# Recognizing a Bacillales thioredoxin family protein with a helical minibinder

A protein surface that mixes aromatic rings with charged groups poses a double problem. A partner must cover nonpolar area while compensating any polar group that it shields from water. The target here, a thioredoxin family protein from Bacillales, presents such a site to a 92-residue minibinder, with tryptophan, phenylalanine, arginines and carboxylates spread across loops and helices.

Target sequence: MKTEQQYFEEGKSIQTYMNDMSTLKEESLAVYEQFQLPKDGLADKLKAHKLHFLAITEDWCGDAMMINPIIRKVAEAAGIDVRVALRDADTELIDRHLTNGGRAIPIILIFNNEGNLLGKWGPRAPEVQQIVDELRATLPSKEDPSFEEKQKEVFSSLRRRYKEEPALWSYVYNSFKETVLAVVK

Starting binder sequence: GKTLREEVVDRIEKLERLLLRPMKLLINGKVSDEDVAESYDVYLDEVEKAVEKSGVVEKFKKIMEDSQEKMGEALKKAKKEAKKRREEKAKQ

Predicted complex (target, then binder):
Amino acid sequence: MKTEQQYFEEGKSIQTYMNDMSTLKEESLAVYEQFQLPKDGLADKLKAHKLHFLAITEDWCGDAMMINPIIRKVAEAAGIDVRVALRDADTELIDRHLTNGGRAIPIILIFNNEGNLLGKWGPRAPEVQQIVDELRATLPSKEDPSFEEKQKEVFSSLRRRYKEEPALWSYVYNSFKETVLAVVK
Amino acid sequence: GKTLREEVVDRIEKLERLLLRPMKLLINGKVSDEDVAESYDVYLDEVEKAVEKSGVVEKFKKIMEDSQEKMGEALKKAKKEAKKRREEKAKQ
């Protein structure tokens, strides 16, 4: 049975992962390039703790397309190594980190220098979750003939907003910041 | 560049990652219907982008136009040669 630290040790760096993405690569790299890291002292605080992160993710996931680049940029500023485990290549890992019983992604695992798991973040900032819930509430029942077309519109709308709206990036950043500061106390 | 064989293999591998693997996990109760739908939607977007980027529709149209033009030129040549033969025969 692999530990979470062993999954980290076997993982690709997030930089290599993002350069190798089969889908949403250009979108995710655009978020990475455009996101401006707030100058609020977070990176300096985190440097002292010698952390590393593991992202459980898949490259078809719209949430991950937006979130992964933000995590990457925080980590780079703080000298933190971030690696990737693919959710569907080995489901034993995500099954230890279910969200309301589901295999929701992305999940960011936070480790200290000894490889001990300190905590986790994901899959969504609360404000982003509210946006998703509001869009999902516009869907008809699954039996409605228009369901598939309207679900496609929801996916497209979320990916567009995730790529184009810096306010959503700020929600992700601030939510992650709160979590990571809480686990290093 | 990639050979045709290498391109076909690449397409098969992408199909497996984006369609077949999510479908297998759905059948085994390992992923949600929504995850499979999202993966499929993203796959279709990638296919559309690849088709646009390849210029394959424009290349096919060009091949059809060139074939029609070559057929027209061949017909012109055949008519010219038939006319030449009639004129040479009439001189005898």
């Amino acid at each position: 049975m692999k530990t979470e630290q062993q999954y980290f040790e076997e993982g690709k760096s997030i930089q290599t992962y993002m350069n190798d993405m089969s889908t949403l690569k250009e979108e995710s790299l655009a978020v990475y390039e455009q996101f401006q890291l707030p100058k609020d002292g977070l990176a300096d605080k985190l440097k002292a703790h010698k952390l590393h992160f593991l992202a459980i993710t898949e490259d078809w996931c719209g949430d991950a397309m937006m979130i992964n680049p933000i995590i990457r940029k925080v980590a780079e500023a703080a000298g933190i190594d971030v690696r990737v485990a693919l959710r569907d290549a080995d489901t034993e890992l995500i099954d230890r980190h279910l969200t309301n019983g589901g295999r929701a992604i992305p999940i960011i695992l936070i480790f200290n220098n000894e490889g001990n798991l300190l905590g986790k973040w994901g899959p969504r900032a609360p404000e982003v979750q509210q946006i998703v819930d509001e869009l999902r509430a516009t869907l008809p029942s699954k039996e409605d003939p228009s369901f598939e077309e309207k679900q496609k519109e929801v996916f497209s709308s979320l990916r567009r907003r995730y790529k184009e709206e810096p306010a959503l990036w700020s929600y992700v950043y601030n939510s992650f910041k709160e979590t990571v500061l809480a686990v290093v106390k | 560049g990639k050979t045709l064989r290498e391109e076909v293999v690449d397409r098969i591998e992408k199909l497996e990652r984006l369609l077949l693997r999510p479908m297998k996990l759905l059948i085994n109760g390992k992923v949600s219907d929504e995850d499979v739908a999202e993966s499929y939607d993203v796959y279709l977007d990638e296919v559309e982008k690849a088709v646009e980027k390849s210029g394959v529709v424009e290349k096919f149209k060009k091949i059809m136009e060139d074939s029609q033009e070559k057929m027209g030129e061949a017909l012109k040549k055949a008519k010219k040669e038939a006319k030449k033969r009639r004129e040479e025969k009439a001189k005898q």

Every structure and binding outcome described here is a prediction from a modeled interface, not a measurement. Target residues are always identified as such, and all others belong to the binder. Each variant is made from the running best, initially the starting design, and compared with it.

## 1. D35E and S39A

The helix 2 replacements D35E and S39A are predicted to be tolerated. Glutamate preserves the salt bridge to target R87, and both positions still lie against target W60, suggesting that a longer acid fits and the serine hydroxyl is dispensable. The starting design remains the running best.

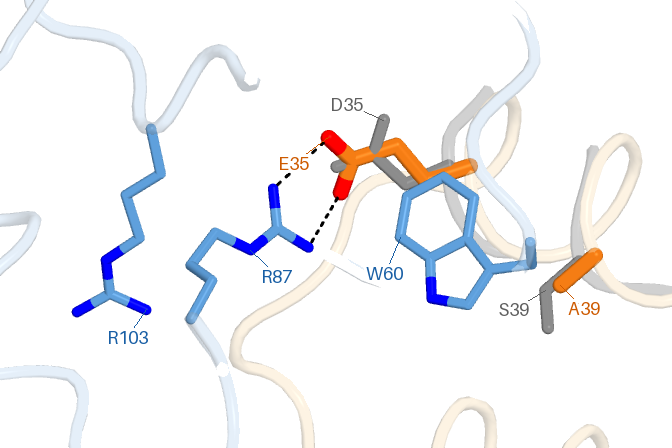
D35E and S39A near target W60, R87 and R103, with old side chains gray, new ones orange and target residues blue. Only one of the repeated predictions is pictured each time, with dashes for its possible hydrogen bonds; the text goes by what most predictions agree on, which may be fewer bonds.

## 2. E38L

E38L, in helix 2, is predicted to destabilize the complex severely. E38 touches target W60 and F155 and hydrogen-bonds to the backbone of target G62, whereas the leucine variant cannot be placed reliably. Leucine lacks that bonding ability, but its shorter, branched shape may be the larger problem.

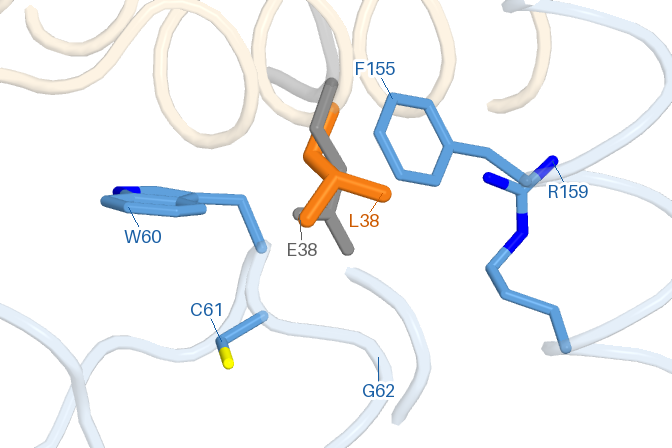
E38L among target W60, C61, G62, F155 and R159.

## 3. L18K and S39F

With L18K and S39F, predicted binding is unchanged. In helix 1, lysine trades leucine's contact with target T23 for a hydrogen bond to target S22 and a salt bridge to target D59. Phenylalanine, like serine, rests on target W60, so position 39 appears to have room to spare.

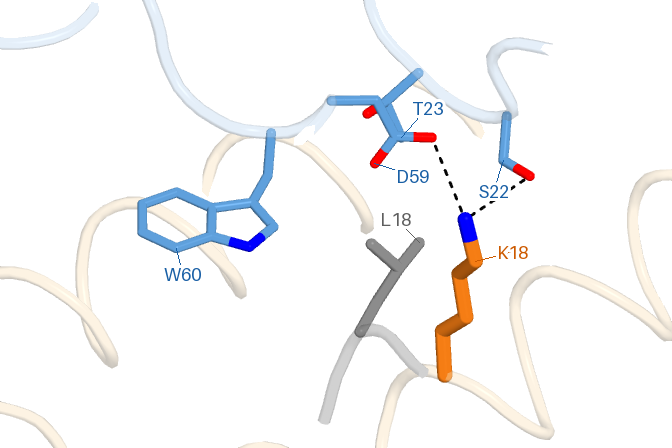
L18K beside target S22, T23, D59 and W60.

## 4. S39N

S39N is predicted to be damaging. The binder sits differently, with asparagine touching target W60 and C61 and hydrogen-bonding to target R159 and the target G62 backbone. Since variants carrying alanine or phenylalanine are tolerated, size is an unlikely cause; the amide may favor a poorer overall arrangement.

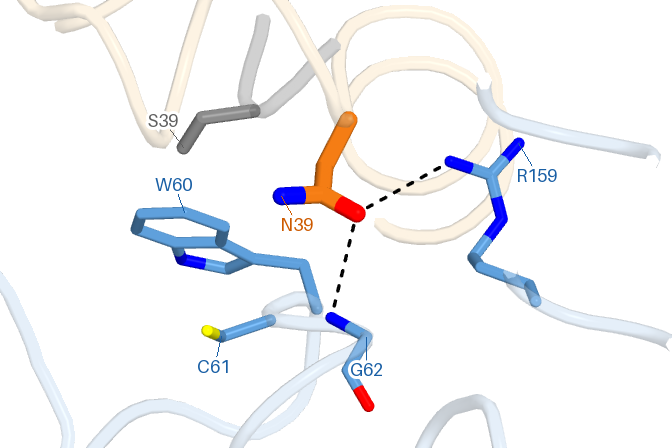
S39N near target W60, C61, G62 and R159, with the old binder laid onto the new pose.

## 5. L25V and D35F

Predicted binding is greatly reduced by L25V with D35F, and no dependable bound arrangement emerges. Originally, L25 in helix 1 touches target D88, while D35 pairs with target R87. Phenylalanine cannot form that salt bridge, a plausible cause, although the shorter valine may contribute.

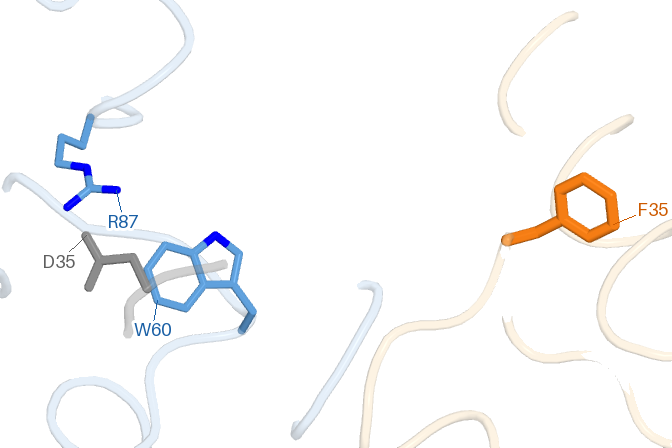
D35F beside target W60 and R87, with the variant laid onto the earlier design's pose.

## 6. K30F and A37I

K30F and A37I together are predicted to destabilize the complex. In the running best, the backbone of loop residue K30 hydrogen-bonds to target R103, and A37 in helix 2 meets target F155. The variant's placement is uncertain. Isoleucine might crowd the target ring, but the two effects cannot be separated.

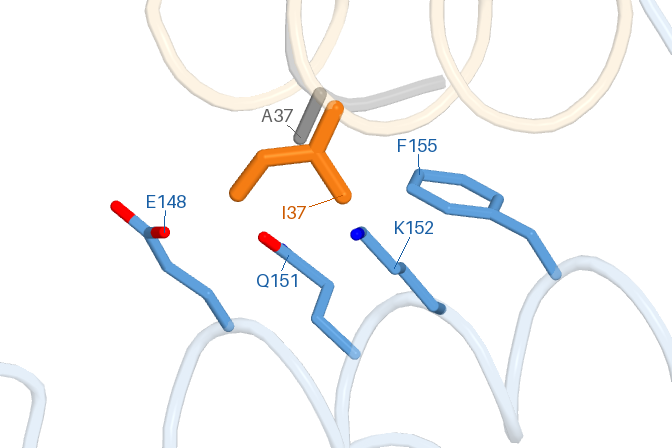
A37I among target E148, Q151, K152 and F155.

## 7. K14T

K14T, in helix 1, is predicted to be tolerated. Lysine only grazes target S22, whereas threonine settles against it, and binder R17 gains a salt bridge to target D59. Such contacts may add little where water competes for the same groups, and the replacement is not kept.

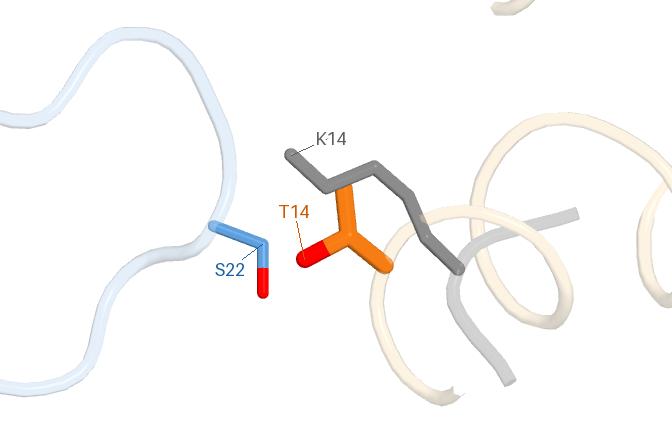
K14T next to target S22.

## 8. E34Y and V42L

The combination of E34Y and V42L in helix 2 is predicted to be damaging, leaving the binding geometry unresolved. Tyrosine removes the charge that pairs E34 with target R136. Leucine enlarges a side chain nestled among target T23, L24, W60 and R159. Either lost attraction or crowding could be responsible.

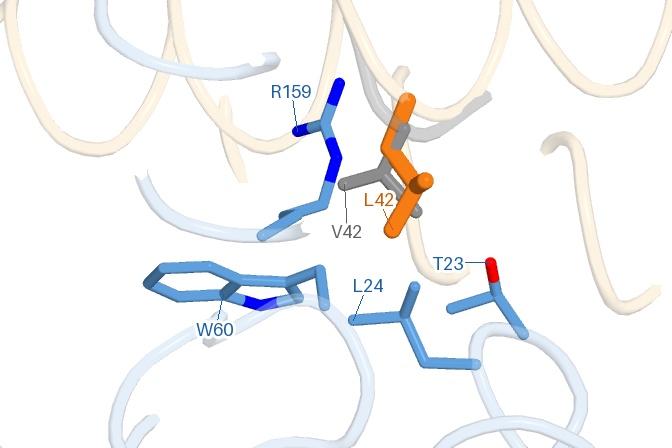
V42L among target T23, L24, W60 and R159.

## 9. V31E

V31E leaves predicted binding unchanged. The loop valine lies at the fringe of target R87 and D88; glutamate contacts the latter, bringing like charges together. A flexible loop may soften the repulsion, or a new salt bridge between binder R21 and target D59 may offset it.

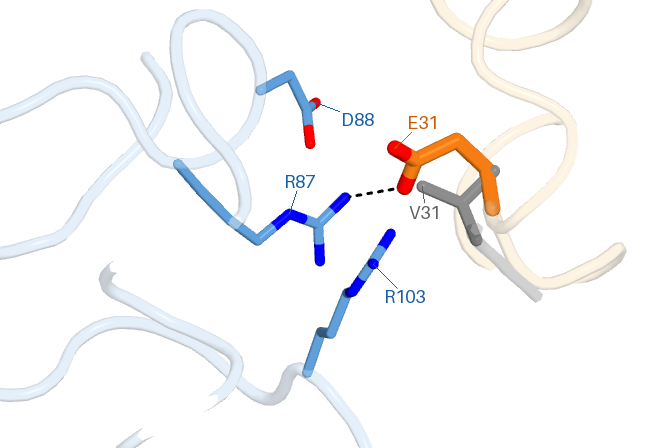
V31E near target R87, D88 and R103.

## 10. A37G

A37G reduces predicted binding. It deletes the methyl group that touches target F155, and the model no longer settles on a trustworthy placement. Glycine also favors helices less than alanine does, so the cost may lie in both packing and helix stability.

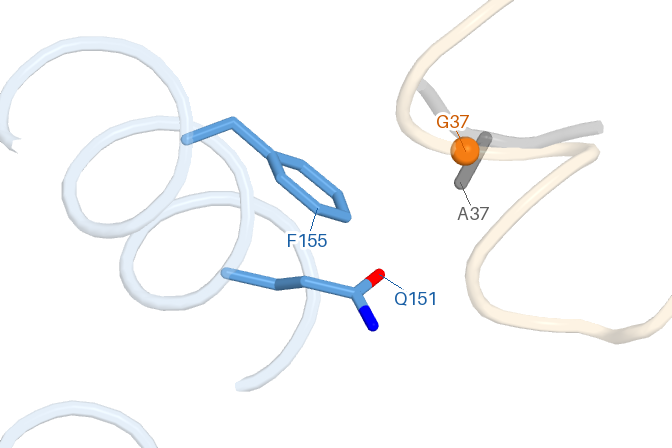
A37G beside target Q151 and F155.

## 11. K14R and K30Q

K14R with K30Q is predicted to be tolerated. Position 14 still only brushes target S22. Glutamine adds contact with target T91 and retains the hydrogen bond to target R103, which uses the binder's backbone and so need not depend on lysine.

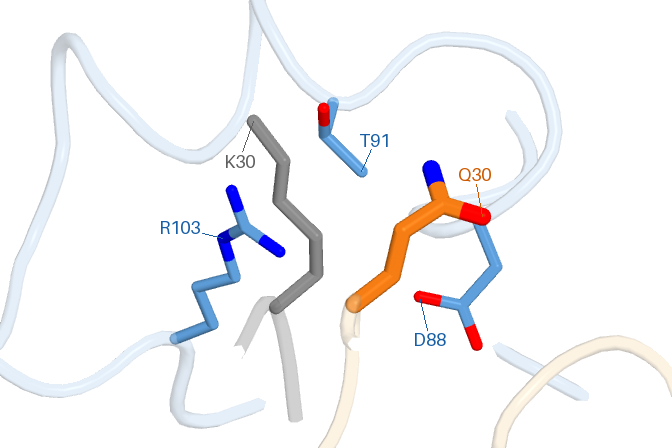
K30Q near target D88, T91 and R103.

## 12. D35R

D35R is predicted to be severely damaging. Aspartate lies against target W60 and pairs with target R87, while the arginine variant has no well-defined bound position. Charge reversal probably turns attraction into repulsion. Together with the glutamate and phenylalanine variants, this points to a preference for an acid.

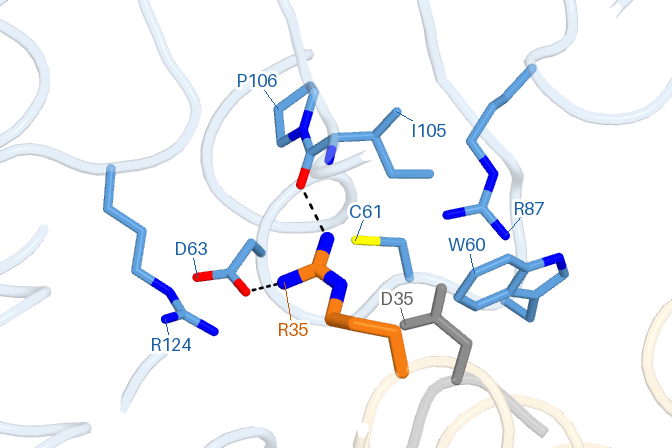
D35R amid target residues including W60, D63, R87 and R124.

## 13. K14R

With K14R alone, predicted binding is unchanged. Arginine skims target M21 as well as target S22, and binder R21 gains salt bridges to target E58 and D59 without evident benefit. The running best is still the starting design.

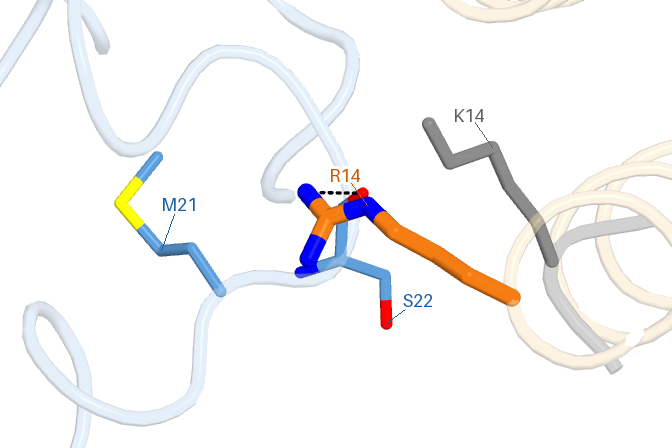
K14R near target M21 and S22, with the old binder laid onto the new pose.

## 14. D41S

D41S, in helix 2, is predicted to stabilize the complex greatly and becomes the running best. Contact with target F155 persists, while the salt bridge to target R159 gives way to hydrogen bonds from serine's side chain and backbone. A small hydroxyl is cheaper to dehydrate than a carboxylate and may let the helix seat better.

Changes elsewhere fit that reading. R11 hydrogen-bonds to the target S22 backbone, L44 meets target K152 and K49 pairs with target E26, while L18, A37 and S39 lose their packing contacts.

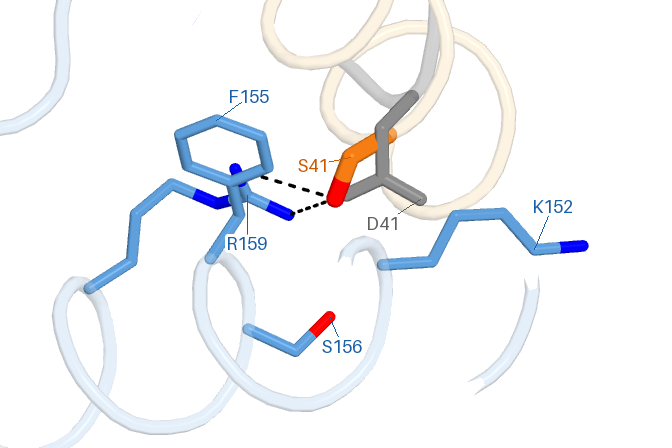
D41S among target K152, F155, S156 and R159.

## 15. P22Q and R85K

Adding P22Q and R85K is predicted to be advantageous, and both join D41S in the running best. In helix 1, glutamine reaches target W60 where proline makes no lasting contact; removing proline may also regularize the helix. Position 85 in helix 3 engages the target in neither form. P22Q is thus the likelier contributor, though no variant isolates it.

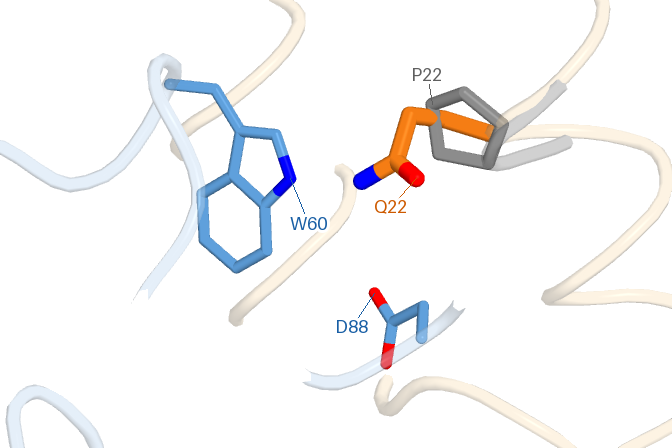
P22Q beside target W60 and D88.

## 16. E38M

E38M is predicted to be tolerated, and the running best keeps glutamate. Methionine gives up the hydrogen bond to target G62 but maintains contact with target W60 and F155 and adds target C61. The contrast with leucine suggests that a long, unbranched chain matters more than charge, although the two are tested in different backgrounds.

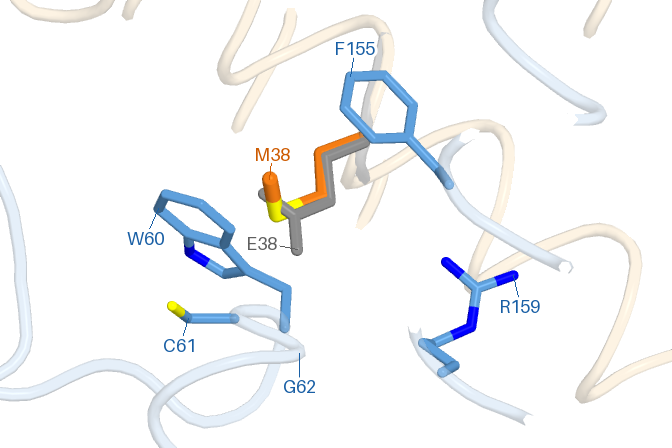
E38M among target W60, C61, G62, F155 and R159.

## 17. Q22L and V42S

Q22L with V42S sharply reduces predicted binding. Leucine still touches target W60. Serine hydrogen-bonds to target T23 but loses valine's contacts with target L24 and R159, and the S41 backbone bond to that arginine disappears. Lost nonpolar packing at position 42 is a reasonable explanation, though Q22L may share responsibility.

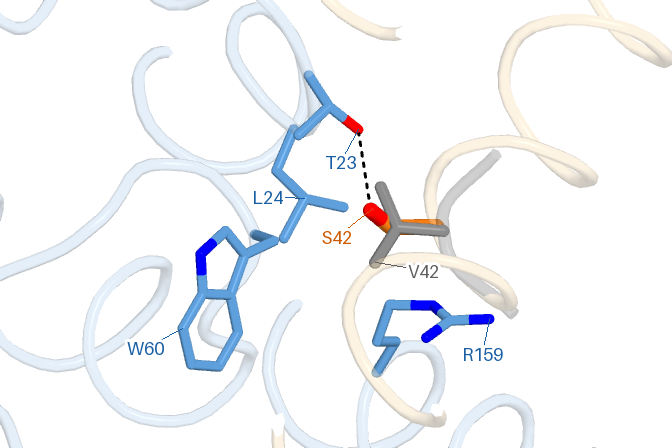
V42S among target T23, L24, W60 and R159.

## 18. V42Y and E46H

V42Y and E46H, both in helix 2, are predicted to destabilize the complex strongly. Tyrosine keeps valine's partners and hydrogen-bonds to target E27 and the target L24 backbone. Histidine, however, loses glutamate's hold on that backbone and on target T23. The contacts of R11 with target S22, Q22 with target W60 and K49 with target E26 also vanish. The bulky ring, the loss of E46 or both may displace the binder.

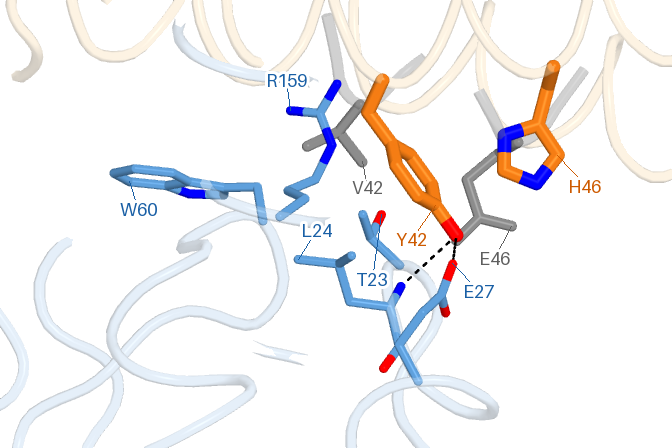
V42Y and E46H near target T23, L24, E27, W60 and R159.

## The resulting design

The overall best is variant 15, which carries P22Q, D41S and R85K. Its predicted binding is greatly improved over the start, and its interface is modeled with confidence.

Final binder sequence: GKTLREEVVDRIEKLERLLLRQMKLLINGKVSDEDVAESYSVYLDEVEKAVEKSGVVEKFKKIMEDSQEKMGEALKKAKKEAKKKREEKAKQ

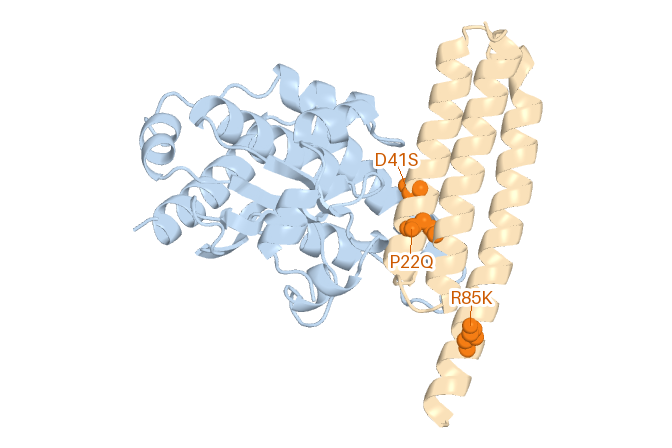
The whole final complex, with the target pale blue, the binder pale orange and side chains that differ from the start as orange spheres.

## What this target asks of a binder

The predictions favor an interface carried by helix 2, laid across target W60, F155 and R159. They prefer an acid at position 35 for target R87, a long unbranched side chain at 38 against the aromatic rings, and a small hydrogen-bonding serine at 41 for target R159. Compact, nonpolar valine appears to suit position 42, although it is only ever replaced alongside another residue. Alanine is the safest choice at 37, judging from the starting design.

Around this center, the modeled charges are largely complementary: E34 faces target R136, D45 faces target R159, K49 and K53 face target E26, and K79 faces target E148. E46 holds the target L24 backbone, and Q22 adds cover for target W60. Positions 14, 18 and 31 accept the replacements tried without predicted gain.

The predictions disfavor arginine and probably phenylalanine at 35, glycine at 37, leucine at 38 and asparagine at 39, and they suggest caution with larger or more polar residues at 42. Extra polar contacts at the rim appear to matter less than the fit of the central helix.